Target, integration host factor subunit alpha, a bacterial DNA-bending protein: MTLTKAHIVEALFAQNIFTKPESAQIIDTLFELIKQSLQNGEEVLIRGFGKFSVREKQGRRGRNPQTGEQMTLAPRKVVTYKCSNVLRAGMNGRDE

Starting antibody Fv: VH: EVKLLESGPGLVAPSESLSITCTISGFLNIFSEVSWIRQPPGKGLEWLGVIIILDFKRFNSLFKSRLSITRDNSKSQVFLEMDSLQTDDTAMYYCAKADLDIPMAYWGQGTSVTVSS VL: EIVMTQSPKFMSTSIGDRVNITCKATQNIGIFVTWYQQKPGQSPQALIFLASFRNTGVPARFTGSGSGTDFTLTINNVKSEDLADYFCLQHYNPEMTFGSGTKLEIK

The site combined helical residues (L30, L33, I34, S37, N85, V86, A89), strand residues (V44, L45, G50, K51, K82, C83) and loop residues (E42, E43, R47, G48, S84, R94). Binder residues are marked HC (heavy chain) or LC (light chain) and numbered sequentially along each chain; unmarked residues belong to the target. All structures and binding changes were computed, and none was measured. Each variant was built on, and compared with, the best design so far.

## Variant 1: HC N29S + HC D99L

HC N29, in CDR-H1, lay against E42 and hydrogen-bonded to the E43 backbone, while HC D99, in CDR-H3, formed a salt bridge with K51. The pair was predicted to be strongly deleterious. No reliable binding arrangement emerged, so the loss of these polar links is only a possible cause.

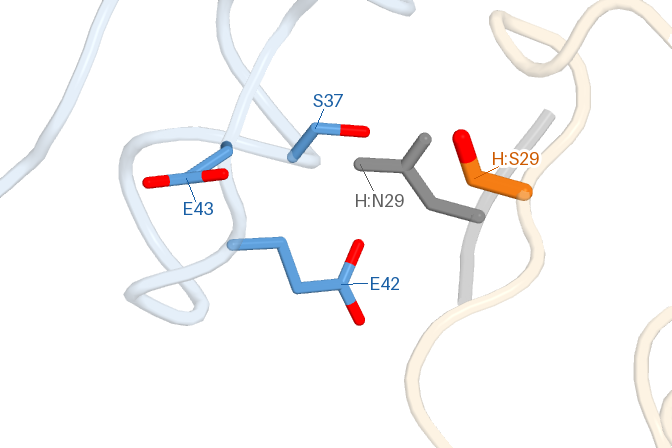
HC N29S near S37, E42 and E43, with the old side chain gray, the new one orange and target residues blue. In every panel, a dashed line is a polar contact in that particular model; the text follows the consensus of the predictions, so the two can differ.

## Variant 2: HC F27M + HC L100F

HC F27 (CDR-H1) rested on E42 and E43, and HC L100 (CDR-H3) on G50, K82 and S84. The predicted effect was neutral. Methionine kept the glutamate contacts, while phenylalanine settled against K51 and K82, and HC D101 lost a hydrogen bond to N85. Extra bulk apparently rearranged the interface without improving it.

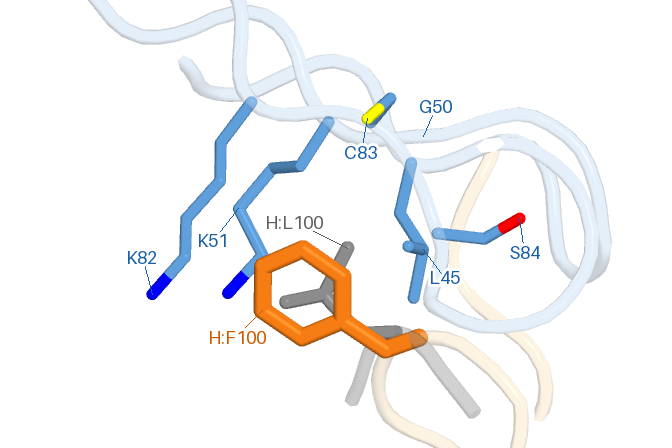
HC L100F beside L45, G50, K51 and K82 to S84.

## Variant 3: HC F31W + HC L100I

HC F31, in CDR-H1, contacted L33, I34, S37 and V44, and HC L100 lay over G50, K82 and S84. These mutations were predicted to be beneficial and were carried forward.

Tryptophan extended the hydrophobic contact to L30 and L45 and hydrogen-bonded to S37, which an indole NH can do and a phenyl ring cannot. HC I100 added K51 to its neighbors and made a backbone-to-backbone hydrogen bond with G48, while HC P103 came to rest on R47. Either mutation could have supplied the gain.

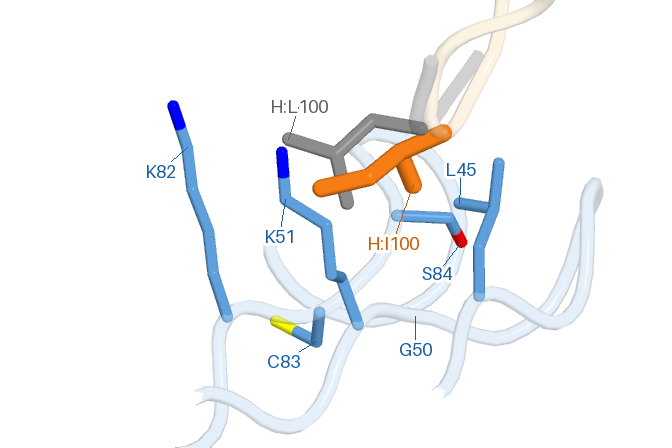
HC L100I with L45, G50, K51 and K82 to S84.

## Variant 4: HC E33Q + HC I100L

HC E33, in CDR-H1, packed against R47 and formed a salt bridge with it; HC I100 held the contacts just described. A strongly deleterious change was predicted, and the complex could not be modelled with confidence. Because the starting design had accommodated leucine at HC 100, removing the charge opposite R47 was the likelier cause.

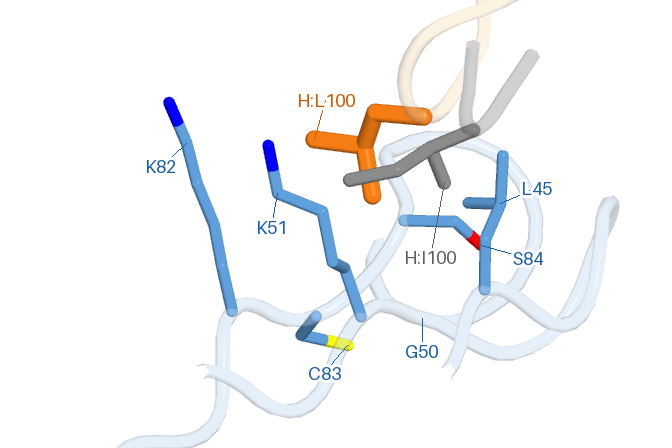
HC I100L near L45, G50, K51 and K82 to S84.

## Variant 5: LC I31F + LC N93S

LC I31 (CDR-L1) only grazed V86, and LC N93 (CDR-L3) had no lasting target contact. This variant was predicted to be beneficial and became the best design so far.

LC F31 reached both V86 and R94, whereas LC S93 stayed clear of the target. In CDR-L2, LC L50 gained contact with N85 and a backbone hydrogen bond to R94, and LC S52 also hydrogen-bonded to R94. Aromatic rings pack well against arginine, so the phenylalanine plausibly helped position R94 for these partners.

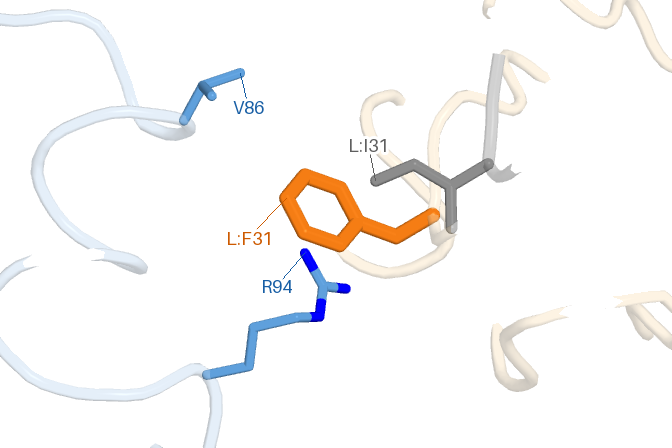
LC I31F beside V86 and R94.

## Variant 6: HC P103V + LC A51T

HC P103, in CDR-H3, lay against R47, and LC A51, in CDR-L2, brushed R94. Together the mutations were predicted to be neutral. Valine preserved the R47 contact, suggesting that another small nonpolar residue could serve, while threonine did not engage the target. HC F27 picked up G41, but LC L50 lost N85.

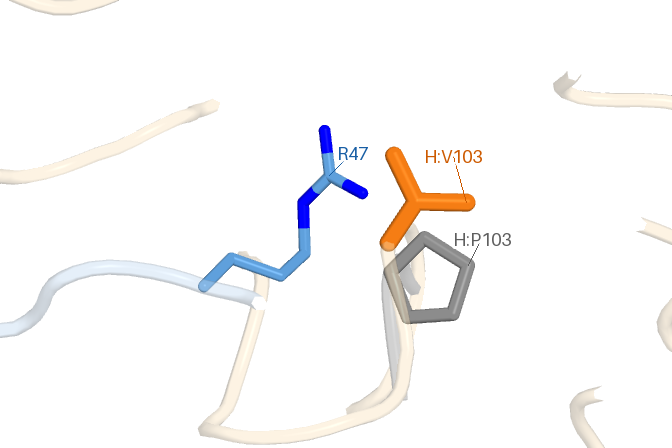
HC P103V next to R47.

## Variant 7: HC I53P + LC M96F

HC I53 (CDR-H2) made no persistent target contact, and LC M96 (CDR-L3) lay at the fringe of R47. The combination was predicted to be beneficial, and both mutations were retained. Proline merely skimmed L45, phenylalanine remained marginal to R47, and HC W31 lost its L45 contact. The contacts did not explain the gain, although proline may have stiffened its loop.

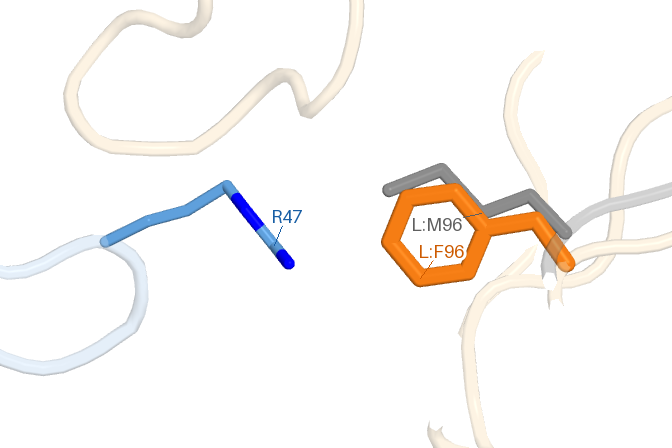
LC M96F near R47.

## Variant 8: HC W31F + LC F31I

HC W31 packed against L30, L33, I34 and V44 and hydrogen-bonded to S37, while LC F31 rested on R94. Restoring the original residues was predicted to be deleterious. HC F31 occupied the same patch without the hydrogen bond, and LC I31 made no stable contact. HC I30 also lost L33, HC I100 lost L45 and LC F32 lost V86, suggesting that the larger side chains had supported their neighbors.

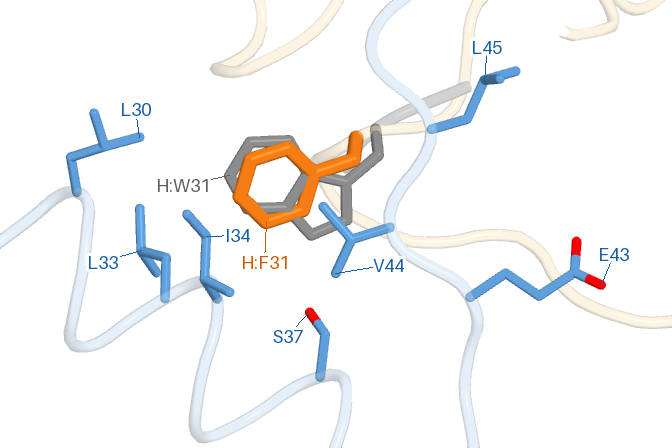
HC W31F among L30, L33, I34, S37 and E43 to L45.

## Variant 9: HC W31F + LC F96W

HC W31, bonded to S37 in the hydrophobic patch, was this time mutated together with LC F96, which scarcely reached R47. The prediction was deleterious. LC W96 packed against R47 and HC I100 gained C83, but the S37 hydrogen bond again vanished, as did the contacts of HC I30 with L33 and HC I100 with L45. These recurring losses pointed to a preference for tryptophan at HC 31, though it was never changed alone.

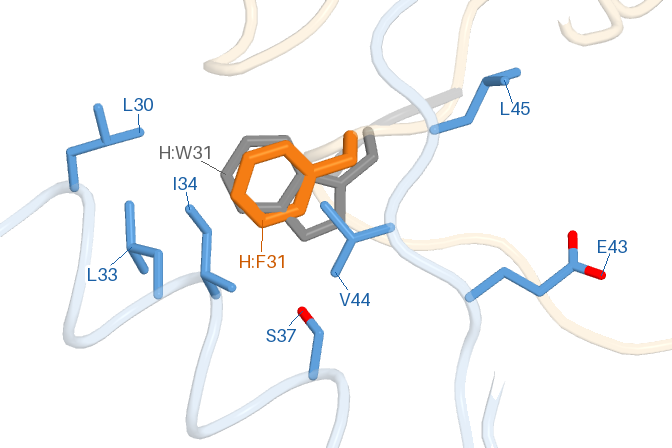
HC W31F facing L30, L33, I34, S37 and E43 to L45.

## Variant 10: HC E33S + LC H91D

HC E33 was the salt-bridge partner of R47, which LC H91, in CDR-L3, touched only lightly. The pair was predicted to be strongly deleterious. Serine left the target, and LC D91 formed its own salt bridge with R47. HC D101 gained a hydrogen bond to S84, but HC I100 lost its bond to G48 and HC P103 lost R47. With variant 4, this suggested that R47 needed an acid specifically at HC 33.

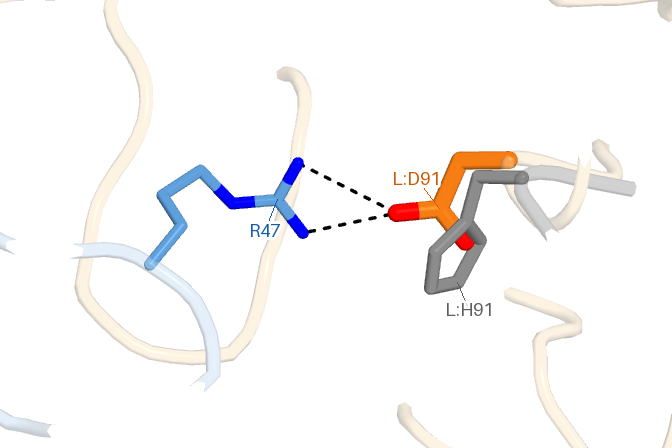
LC H91D beside R47.

## Variant 11: LC F49Q + LC H91W

The framework residue LC F49 lay against N85, and LC H91 bordered R47. A deleterious effect was predicted. Glutamine hydrogen-bonded to N85, tryptophan packed on R47 and HC D101 bonded to S84, yet HC P103 again lost R47. The new hydrogen bonds may not have repaid the lost aromatic packing, or changing LC 91 may have disturbed the arginine.

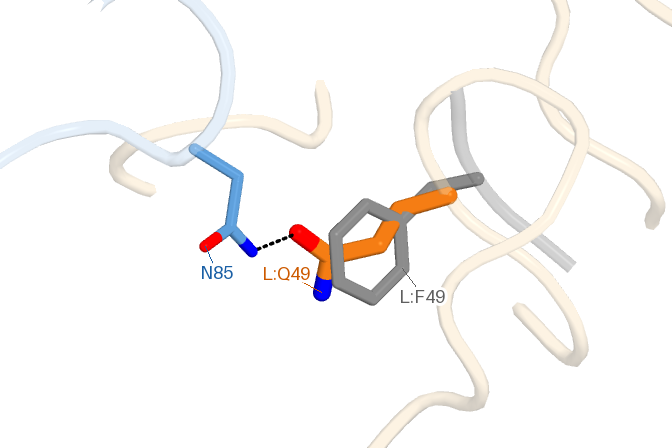
LC F49Q next to N85.

## Variant 12: HC N29Y + LC F31Y

HC N29 hydrogen-bonded to the E43 backbone, and LC F31 lay against R94. These tyrosines were predicted to be deleterious. LC Y31 kept the R94 contact, while HC Y29 gave up the hydrogen bond and took over E42 and E43 from HC F27. Crowding in CDR-H1 was therefore a likely cost.

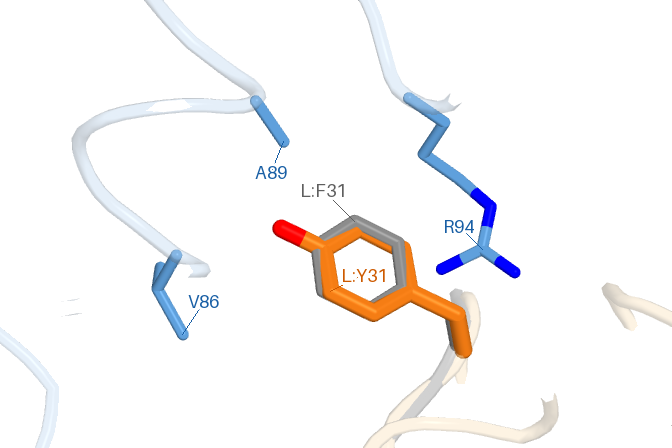
LC F31Y near V86, A89 and R94.

## Variant 13: HC F27H + LC L50E

HC F27 covered E42 and E43; LC L50 contacted N85 and V86 and made a backbone hydrogen bond to R94. The change was predicted to be neutral. Histidine disengaged, while glutamate kept V86 and the backbone bond but formed no salt bridge. LC F53 gained R94, whereas HC I30 lost L33, LC F32 lost V86 and HC D101 lost a hydrogen bond to N85. The contacts left unclear why these losses cost so little.

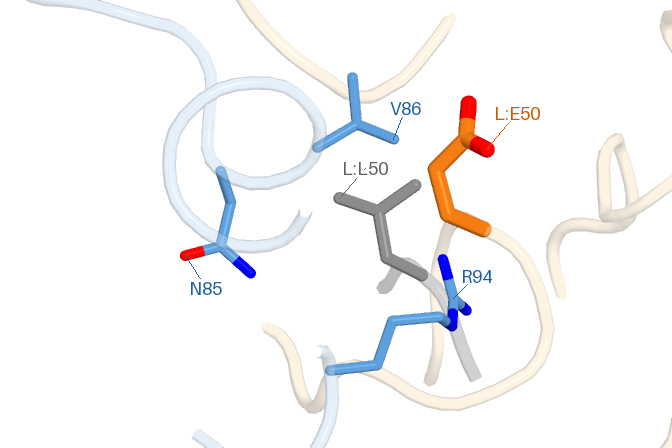
LC L50E with N85, V86 and R94.

## Variant 14: HC F27L + HC I30F

In CDR-H1, HC F27 rested on E42 and E43, and HC I30 on L33. The variant was predicted to be deleterious. Leucine retained both glutamates, but HC F30 made no lasting contact. Since HC 27 had varied in neutral variants, a poor fit of the ring at HC 30 was the likelier explanation.

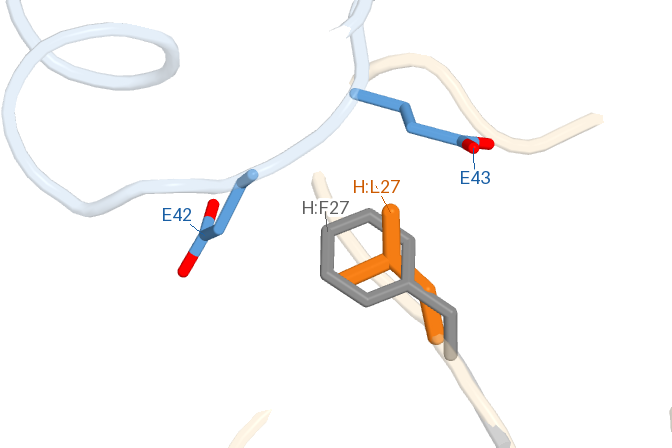
HC F27L beside E42 and E43.

## Variant 15: HC P53T + HC A98S

HC P53 grazed L45, and HC A98, in CDR-H3, grazed L45 and R47. The predicted effect was deleterious. Threonine lost touch with the target, while serine remained marginal. Such small contact changes explained little; a looser CDR-H2 or a poorly satisfied hydroxyl might have contributed.

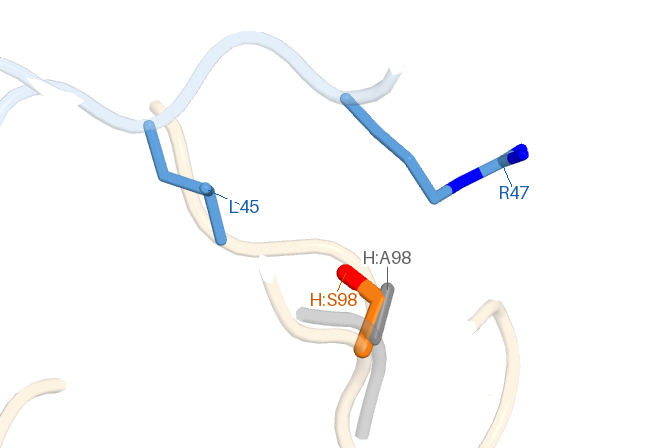
HC A98S near L45 and R47.

## Variant 16: HC D99F + HC I100N

HC D99 by now only skirted L45, R47 and K51. HC I100 packed against L45, K51, K82 and S84 and made the backbone bond with G48. This pair was predicted to be strongly deleterious. Phenylalanine hardly engaged the target, and asparagine exchanged all the isoleucine's interactions for a hydrogen bond to K51. HC E33 also lost its packing against R47. Lost nonpolar contact probably mattered, although removing HC D99 had accompanied a large predicted loss in variant 1 as well.

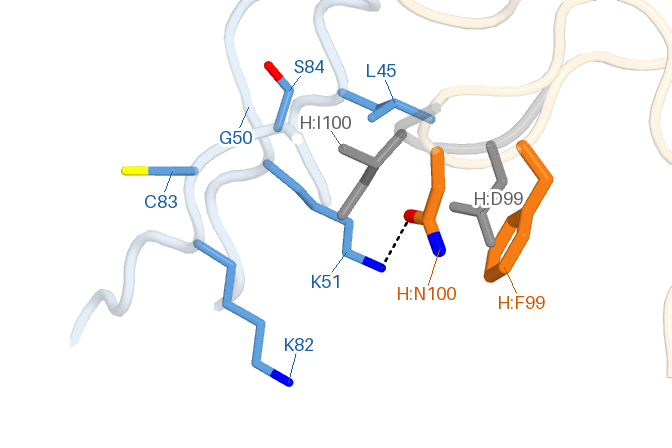
HC D99F + HC I100N beside L45, G50, K51 and K82 to S84.

## What the predictions favored

The best design overall was variant 7, carrying HC F31W + HC I53P + HC L100I + LC I31F + LC N93S + LC M96F. Its interface was confidently modelled, and it was predicted to bind far better than the starting design.

Final sequence: VH: EVKLLESGPGLVAPSESLSITCTISGFLNIWSEVSWIRQPPGKGLEWLGVIIPLDFKRFNSLFKSRLSITRDNSKSQVFLEMDSLQTDDTAMYYCAKADIDIPMAYWGQGTSVTVSS VL: EIVMTQSPKFMSTSIGDRVNITCKATQNIGFFVTWYQQKPGQSPQALIFLASFRNTGVPARFTGSGSGTDFTLTINNVKSEDLADYFCLQHYSPEFTFGSGTKLEIK

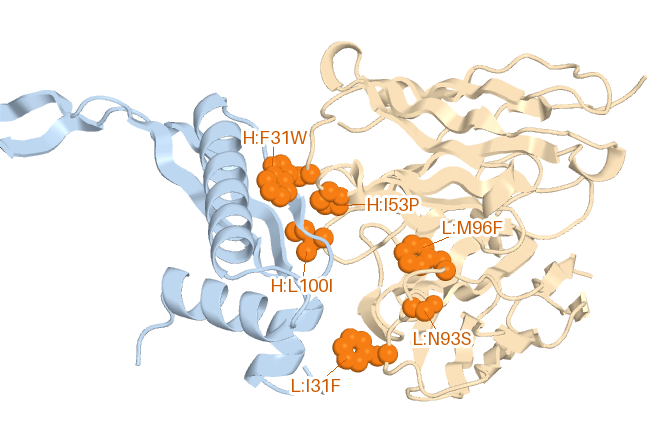
The final complex, with the target pale blue, the binder pale orange and mutated side chains as orange spheres.

The predictions favored tryptophan at HC 31, covering the hydrophobic patch and bonding to S37, with isoleucine at HC 30 against L33. They favored glutamate at HC 33 opposite R47, a nonpolar side chain such as isoleucine at HC 100, and asparagine at HC 29 for the E43 backbone. Around N85, V86 and R94, the preferred design used HC D101 and LC S52 for hydrogen bonds and phenylalanines at LC 31 and LC 49 for packing. Proline at HC 53 and phenylalanine at LC 96 were favored together, for unclear reasons.

Because mutations came in pairs, these preferences remained inferences. The predictions argued against removing the acids at HC 33 or HC 99, making HC 100 polar, placing aromatic rings at HC 29 or HC 30, and altering LC H91 to reach R47.